The target is an MqsA family antitoxin from a type II toxin-antitoxin system of Gammaproteobacteria, possibly just one domain of it: MKCVICKTGDLQSQTVSVNLERQGALLVVQNVPARVCDSCGERYFEDDVAQQLLDTTQHTLQPGVSLDIRQYQKVA

We start from this minibinder of 89 residues: MSEERREKLEEMILLSQLLNQLMVEMLSLLFSGDDKKYIKIKIKKFKIKKKKIKEYLDEIGDEEFKERMEKRFEKIDELYKEVEEKLNN

Structure prediction before any mutation:
Amino acid sequence: MKCVICKTGDLQSQTVSVNLERQGALLVVQNVPARVCDSCGERYFEDDVAQQLLDTTQHTLQPGVSLDIRQYQKVA
Amino acid sequence: MSEERREKLEEMILLSQLLNQLMVEMLSLLFSGDDKKYIKIKIKKFKIKKKKIKEYLDEIGDEEFKERMEKRFEKIDELYKEVEEKLNN
């Protein structure tokens, strides 16, 4: 499947880490399923993955946390 | 289903998933650290990608799909405006 941005690379299924700063702290979500262009590196996320990432950024971190590292877990 | 129709459907799915990446990228920039130069570079790339995607929406010729993607762009543009406000402060 060809990348729609560069029209050169092929999309490869892999996991990526998504780093977000939230409330002055760094939130890292690991093992996020994505398709990644092997030429330009553009990342593509399915709707349920993107929604879960968005929901994660809206939850309140515990007081005093500067770094929150989580594993992506598909919601049933 | 013809090969041409299958390719069009696949492209529509990819464009939808690319909008998901744009939203994740805007969230990342919104809460990014203090490197305004890095943020400005990413904003420039975002604008280029947005233009390319809008051109593809016109080429696909599916008006319902285009309207759905444009509504999703409204949410992404809201995040983009917040990122711009961060740059100005």

The site on the target runs from M1, V4, I5 and K7, across the stretch from E42 to F45, to a helix bearing D47, A50, L53, L54 and T57. Strand residues V18 to R22 and R35 also take part. The binder lays its first helix along this surface, with support from its second.

Every structure here is computed, and so is every gain, loss or tie. We compare each mutant with the reference, meaning the best design so far.

## Mutant 1: L27A and S28I

We begin on the binder's first helix, where L27 rests against target L54 and S28 hydrogen-bonds to the backbone of target N19. If L27A and S28I are engineered into this binder, the target is predicted to find it a tighter partner, and this becomes the reference.

A27 only grazes the target, but I28 packs against target L20, and binder V24 picks up target A50, L53 and L54. Although hydrogen bonds from binder Q17 and Y56 disappear, the extra hydrophobic contact probably outweighs them. We cannot divide the credit between the replacements.

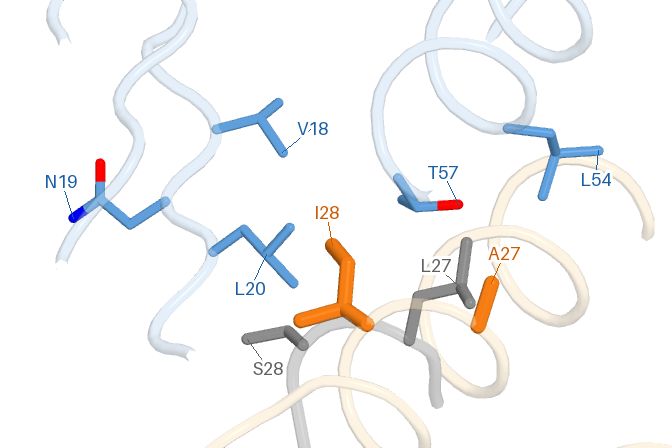
S28I and L27A beside target N19, L20, L54 and T57, with old side chains gray, new ones orange and target residues blue. These views use one predicted model apiece and draw its polar contacts as dashes; some don't hold up in repeat predictions, and the text doesn't count them.

## Mutant 2: Q17I

Binder Q17, midway along the first helix, lies against target Y44, F45 and E46. Introduce Q17I and what you get is a steep decline in predicted binding. We keep the reference.

No reliable bound arrangement emerges, so there are no new contacts to read. Isoleucine branches right next to the backbone, and that bulk may fit poorly where the chains come close.

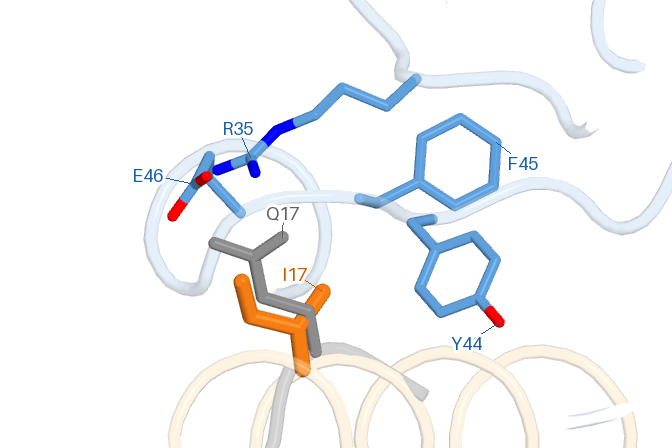
Q17I with target R35, Y44, F45 and E46.

## Mutant 3: E10F and L18M

On the same helix, E10 touches target M1, while L18 sits among target I5, E42 and Y44. Taken as a pair, E10F and L18M are expected to bind the target far less tightly than the reference, so both are dropped.

The model cannot place this binder with confidence. Flexible methionine might fill leucine's niche less well, or phenylalanine might crowd the target's N-terminus. Either could be responsible.

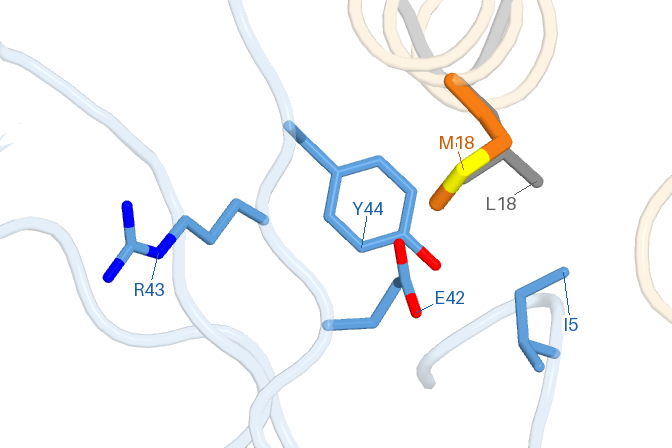
L18M with target I5, E42, R43 and Y44.

## Mutant 4: Q21H

One turn beyond L18, binder Q21 leans on target R43 and F45. The sequence containing Q21H binds the target more tightly in the prediction, and it becomes our reference.

Histidine keeps both contacts and adds hydrogen bonds to target E42 and the backbone of R43. Binder Q17 also regains its backbone hydrogen bond with target F45. The likely advantage is a flat ring that can pack while presenting its nitrogens to polar partners.

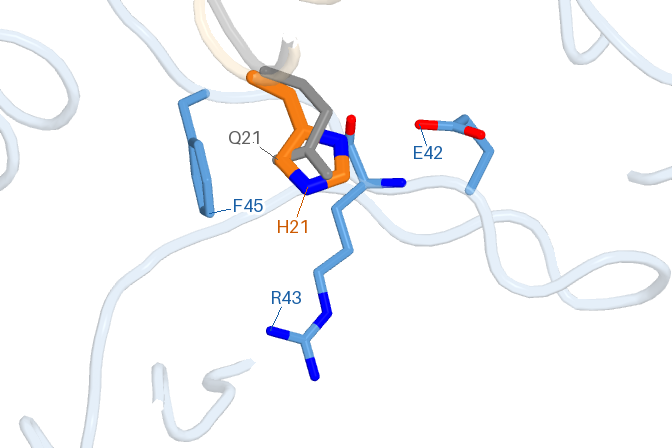
Q21H with target E42, R43 and F45.

## Mutant 5: N20H and E59K

Binder N20 hydrogen-bonds to target D47 and the backbone of F45, and packs against F45 and A50. On the second helix, E59 forms a salt bridge with target K7. In comparison to the reference, the binder carrying N20H and E59K shows a large loss of predicted affinity. Neither replacement stays.

There is no trustworthy complex to inspect. Histidine may be too big for asparagine's hydrogen-bonding geometry, and E59K would put a positive charge near another. This mutant cannot separate the two explanations.

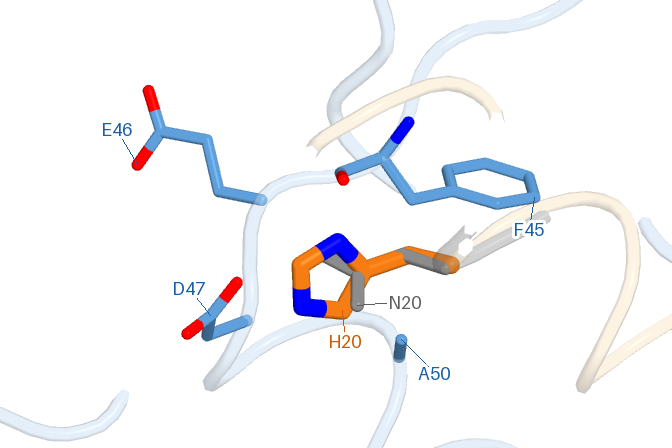
N20H with target F45, E46, D47 and A50.

## Mutant 6: F31Y and K49S

F31, at the end of the binder's first helix, contacts target R22 and T57. K49, on the second, makes a salt bridge with target E42. In the F31Y and K49S variant, modelled recognition of the target is intact but no better, so the reference stands.

Y31 lies against target T57 and Q58, S49 hardly reaches the target, and binder I53 now meets target I5. The salt bridge appears dispensable, unless the other changes compensate for it.

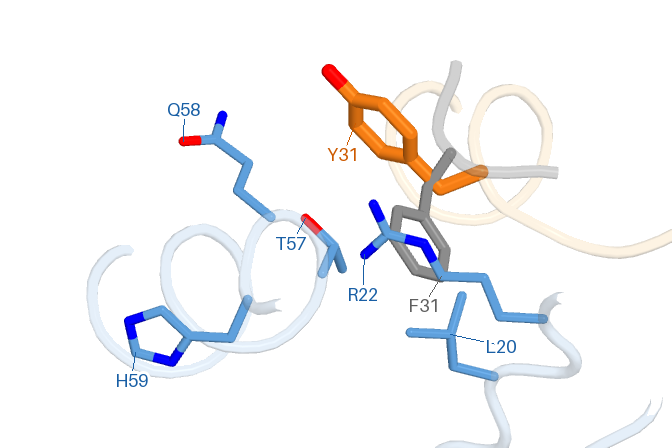
F31Y with target L20, R22, T57, Q58 and H59.

## Mutant 7: D34E and Y38A

D34 is in the loop between the binder's helices and Y38 is early in the second helix. Neither has a steady target contact. If D34E and Y38A are engineered in, the target is expected to find an essentially unchanged partner, and we leave both behind.

A38 stays clear of the target, while E34 brings its negative charge near target E21. Any repulsion seems mild, perhaps because water screens it.

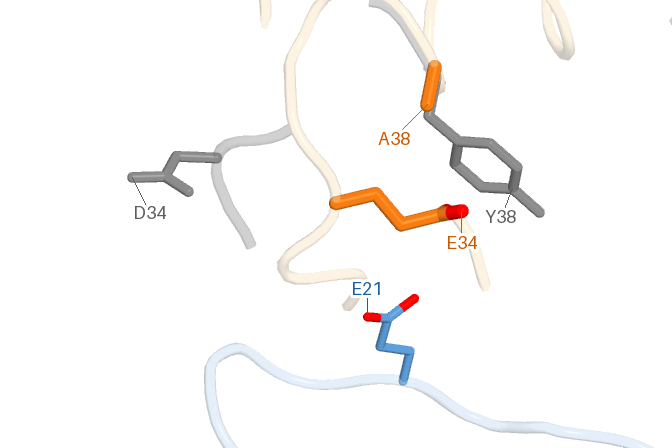
D34E and Y38A with target E21, the old binder laid onto the new pose.

## Mutant 8: F31L

Back to binder F31, which lies against target R22 and T57. Introduce F31L and you get no real shift in computed binding. The reference is unchanged.

Leucine keeps only the contact with T57, which suggests that this end of the interface has little need for an aromatic ring.

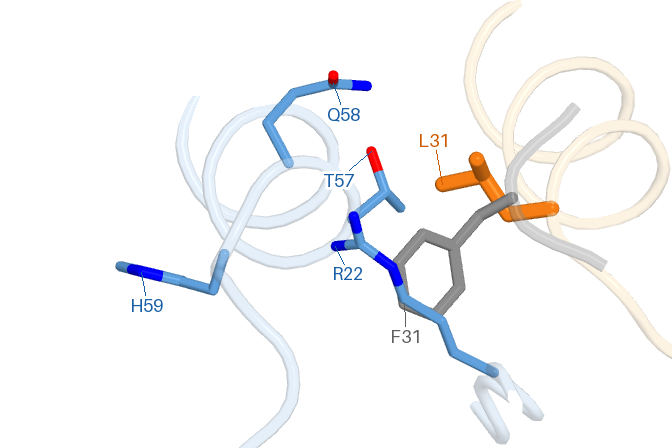
F31L with target R22, T57, Q58 and H59.

## Mutant 9: L14M and I53V

Binder L14 nestles among target M1, V4, L11 and Y44, while I53, on the second helix, just brushes target I5. By the prediction, the L14M and I53V variant may well bind as tightly as the reference, which we retain.

M14 trades target V4 for R35, binder Q17 loses its hydrogen bond to R35, and V53 remains marginal. These conservative swaps seem to rearrange contacts without adding much.

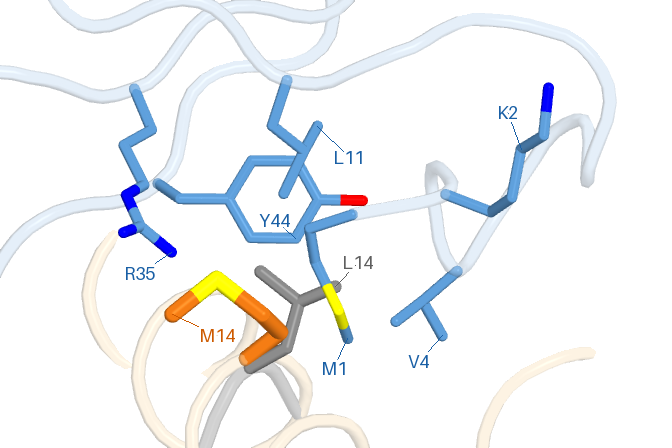
L14M with target M1, K2, V4, L11, R35 and Y44.

## Mutant 10: N20E

We return to binder N20, with its hydrogen bonds to target D47 and the F45 backbone. The sequence containing N20E is predicted to bind much more loosely, and we discard it.

No dependable pose is found, and this time a single replacement is responsible. Glutamate is longer, cannot donate hydrogen bonds when charged, and would face the negative D47. Together with the N20H mutant, this suggests a need for a compact, neutral donor.

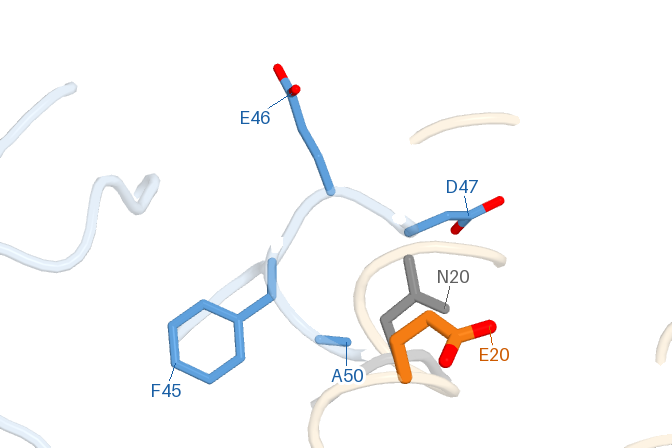
N20E with target F45, E46, D47 and A50.

## Mutant 11: Q17Y and Y38L

Binder Q17 now hydrogen-bonds to target R35, packs along Y44, F45 and E46, and makes a backbone hydrogen bond with F45. Y38 has no steady partner. Against the reference, the binder carrying Q17Y and Y38L shows about the same predicted affinity, so it is not adopted.

Y17 preserves the packing and the backbone bond but gives up the bond to R35, and L38 stays out of contact. Since a large ring is tolerated at 17, isoleucine's trouble there was probably its branched shape.

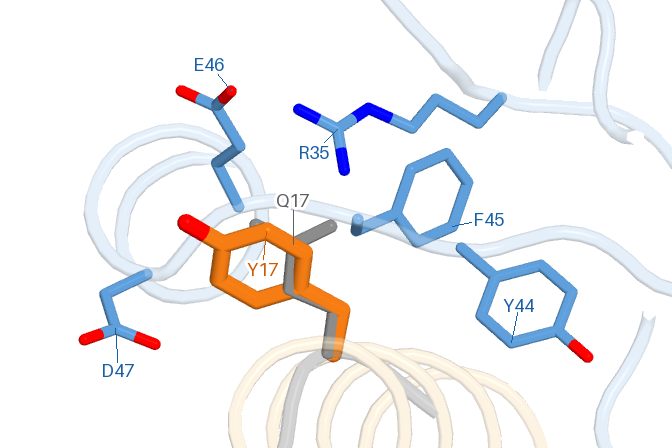
Q17Y with target R35, Y44, F45, E46 and D47.

## Mutant 12: F31K and K52L

Binder F31 still contacts target R22 and T57, and K52, on the second helix, lies against target I5. In the F31K and K52L variant, computed recognition of the target is better. This is the new reference.

K31 only skims target E21, R22, T57 and Q58, and L52 scarcely meets I5. Binder L14 and A27 also lose some packing. The contacts do not explain the gain, and neither replacement can claim it alone.

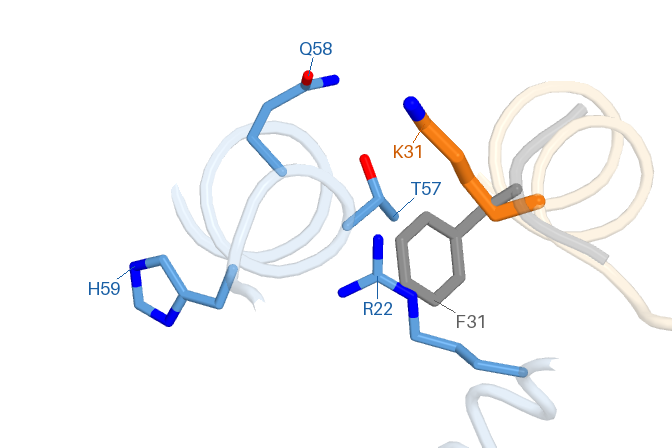
F31K with target R22, T57, Q58 and H59.

## Mutant 13: S16R

S16, on the binder's first helix, is only just within reach of target D47. Engineer in S16R, and the target is predicted to find the binder neither tighter nor looser. We keep serine.

Arginine forms a salt bridge with D47, but binder E59 loses its bridge to target K7, and binder M23 loses target L54. The gains and losses may simply cancel.

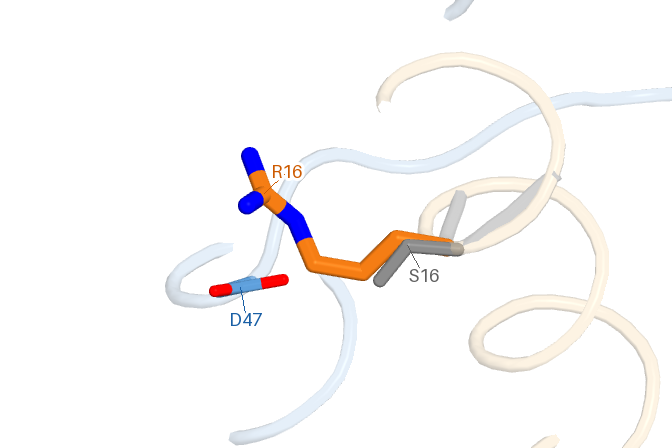
S16R with target D47.

## Mutant 14: S16K

We stay with binder S16 and its faint contact with target D47. Introduce S16K and what you get is no clear shift in modelled binding, so the reference holds.

K16 and binder R72 both form salt bridges with D47, while the bridge from binder E59 to target K7 again goes. Pairing charges here seems to buy little, perhaps because they are already well solvated.

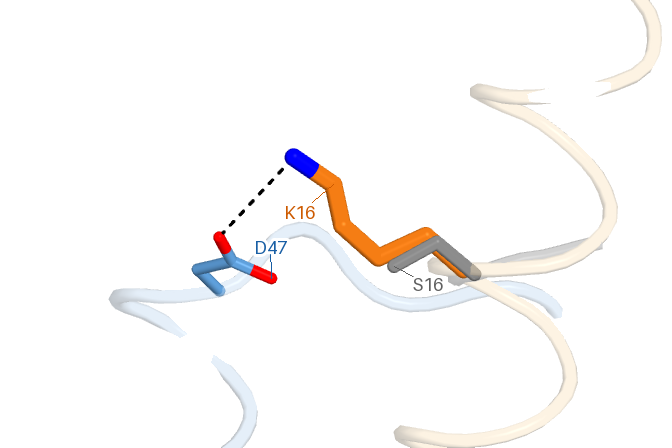
S16K with target D47.

## Mutant 15: K47L

Binder K47 sits on the second helix and makes no lasting contact with the target. Taken alone, K47L may well bind more tightly than the reference, according to the prediction, and we carry it forward.

Leucine makes no steady contact either. Elsewhere, binder L14 recovers target V4, and binder E59 loses its bridge to target K7. The effect may be indirect, through the packing of the binder's own helices, but the contacts do not establish that.

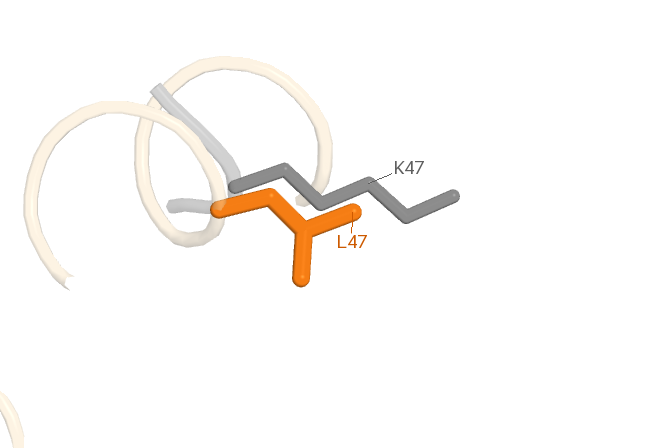
K47L, with no target residue close enough to be drawn.

## Mutant 16: L14A and D34K

Binder L14 packs against target V4, L11 and Y44, and the loop residue D34 now sits near target E21, acid beside acid. The sequence containing L14A and D34K is computed to bind more tightly, and it takes over as the reference.

A14 touches target M1 and Y44, while K34 packs against E21 and forms a salt bridge with it. Turning repulsion into attraction is a plausible source of the gain, though alanine may contribute too.

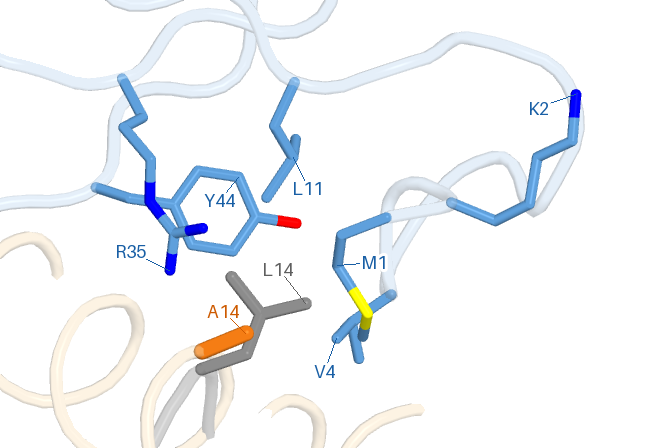
L14A with target M1, K2, V4, L11, R35 and Y44.

## Mutant 17: V24F

Binder V24 fits against A50, L53 and L54 on the target's helix. In comparison to the reference, the binder carrying V24F shows a loss of predicted affinity. Valine stays.

Phenylalanine reaches target V18, L20, L53, L54 and T57 but leaves A50, and binder K31 ends up near the positive target R22. Despite its wider reach, the ring probably disturbs a fit that suits a smaller side chain.

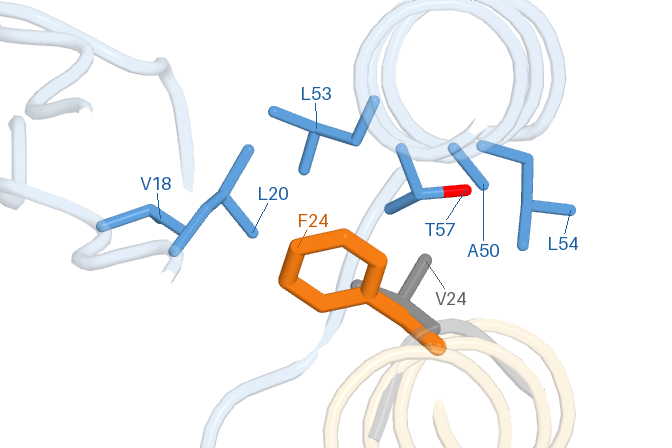
V24F with target V18, L20, A50, L53, L54 and T57.

## Mutant 18: A14I

Binder A14 rests on target M1 and Y44. In the A14I variant, predicted recognition of the target is much the same, so we keep alanine.

Isoleucine adds target L11 and R35, while binder Q17 loses its hydrogen bond to R35, as it did with M14. Size seems to matter little here, which hints, without proving it, that D34K supplied the earlier gain.

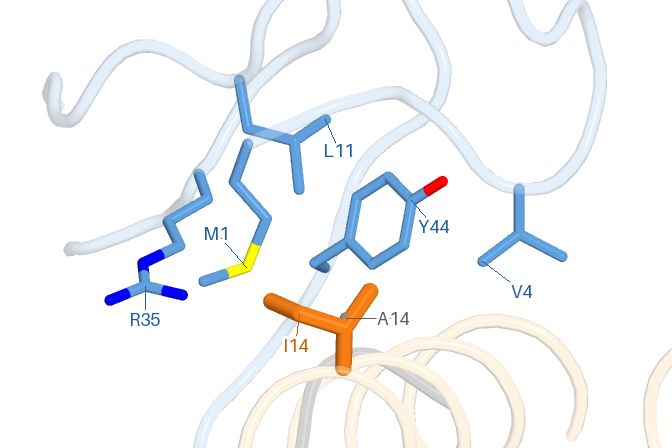
A14I with target M1, V4, L11, R35 and Y44.

## The overall best design

The best design is mutant 16, which carries L14A, Q21H, L27A, S28I, F31K, D34K, K47L and K52L. Its interface is modelled with confidence, and it is predicted to bind far better than the start.

Here is its sequence: MSEERREKLEEMIALSQLLNHLMVEMAILLKSGKDKKYIKIKIKKFLIKKKLIKEYLDEIGDEEFKERMEKRFEKIDELYKEVEEKLNN

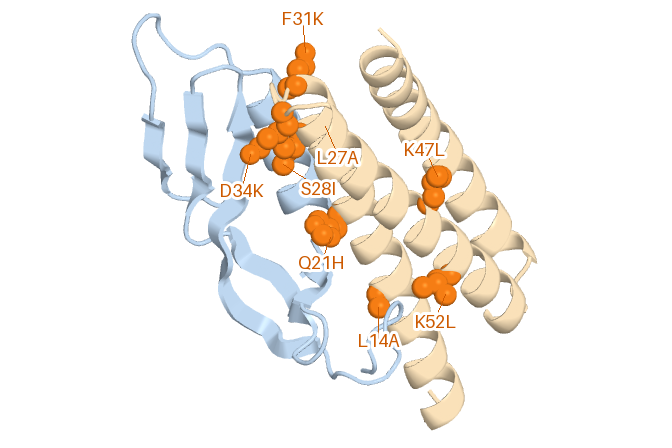
The whole final complex, with the target pale blue, the binder pale orange and side chains that differ from the start as orange spheres.

## What this target wants

The predictions favor a helix anchored along target E42 to D47. Binder position 20 does best as asparagine, bonding to target D47 and the F45 backbone, and 21 as histidine, bonding to target E42 and the R43 backbone. Position 17 accepts glutamine or tyrosine. Leucine at 18 covers target V4, I5 and Y44, though its only replacement came in a pair.

Further along, the predictions favor modest hydrophobic side chains: valine at 24 against target A50, L53 and L54, and isoleucine at 28 against target L20, introduced together with alanine at 27. Lysine at 34 complements target E21. Leucine at 47 helps for unclear reasons, as does the pairing of lysine at 31 with leucine at 52.

They argue against isoleucine at 17, glutamate and possibly histidine at 20, and phenylalanine at 24. Extra bulk at 14 and a positive charge at 16 add contacts without improving predicted binding.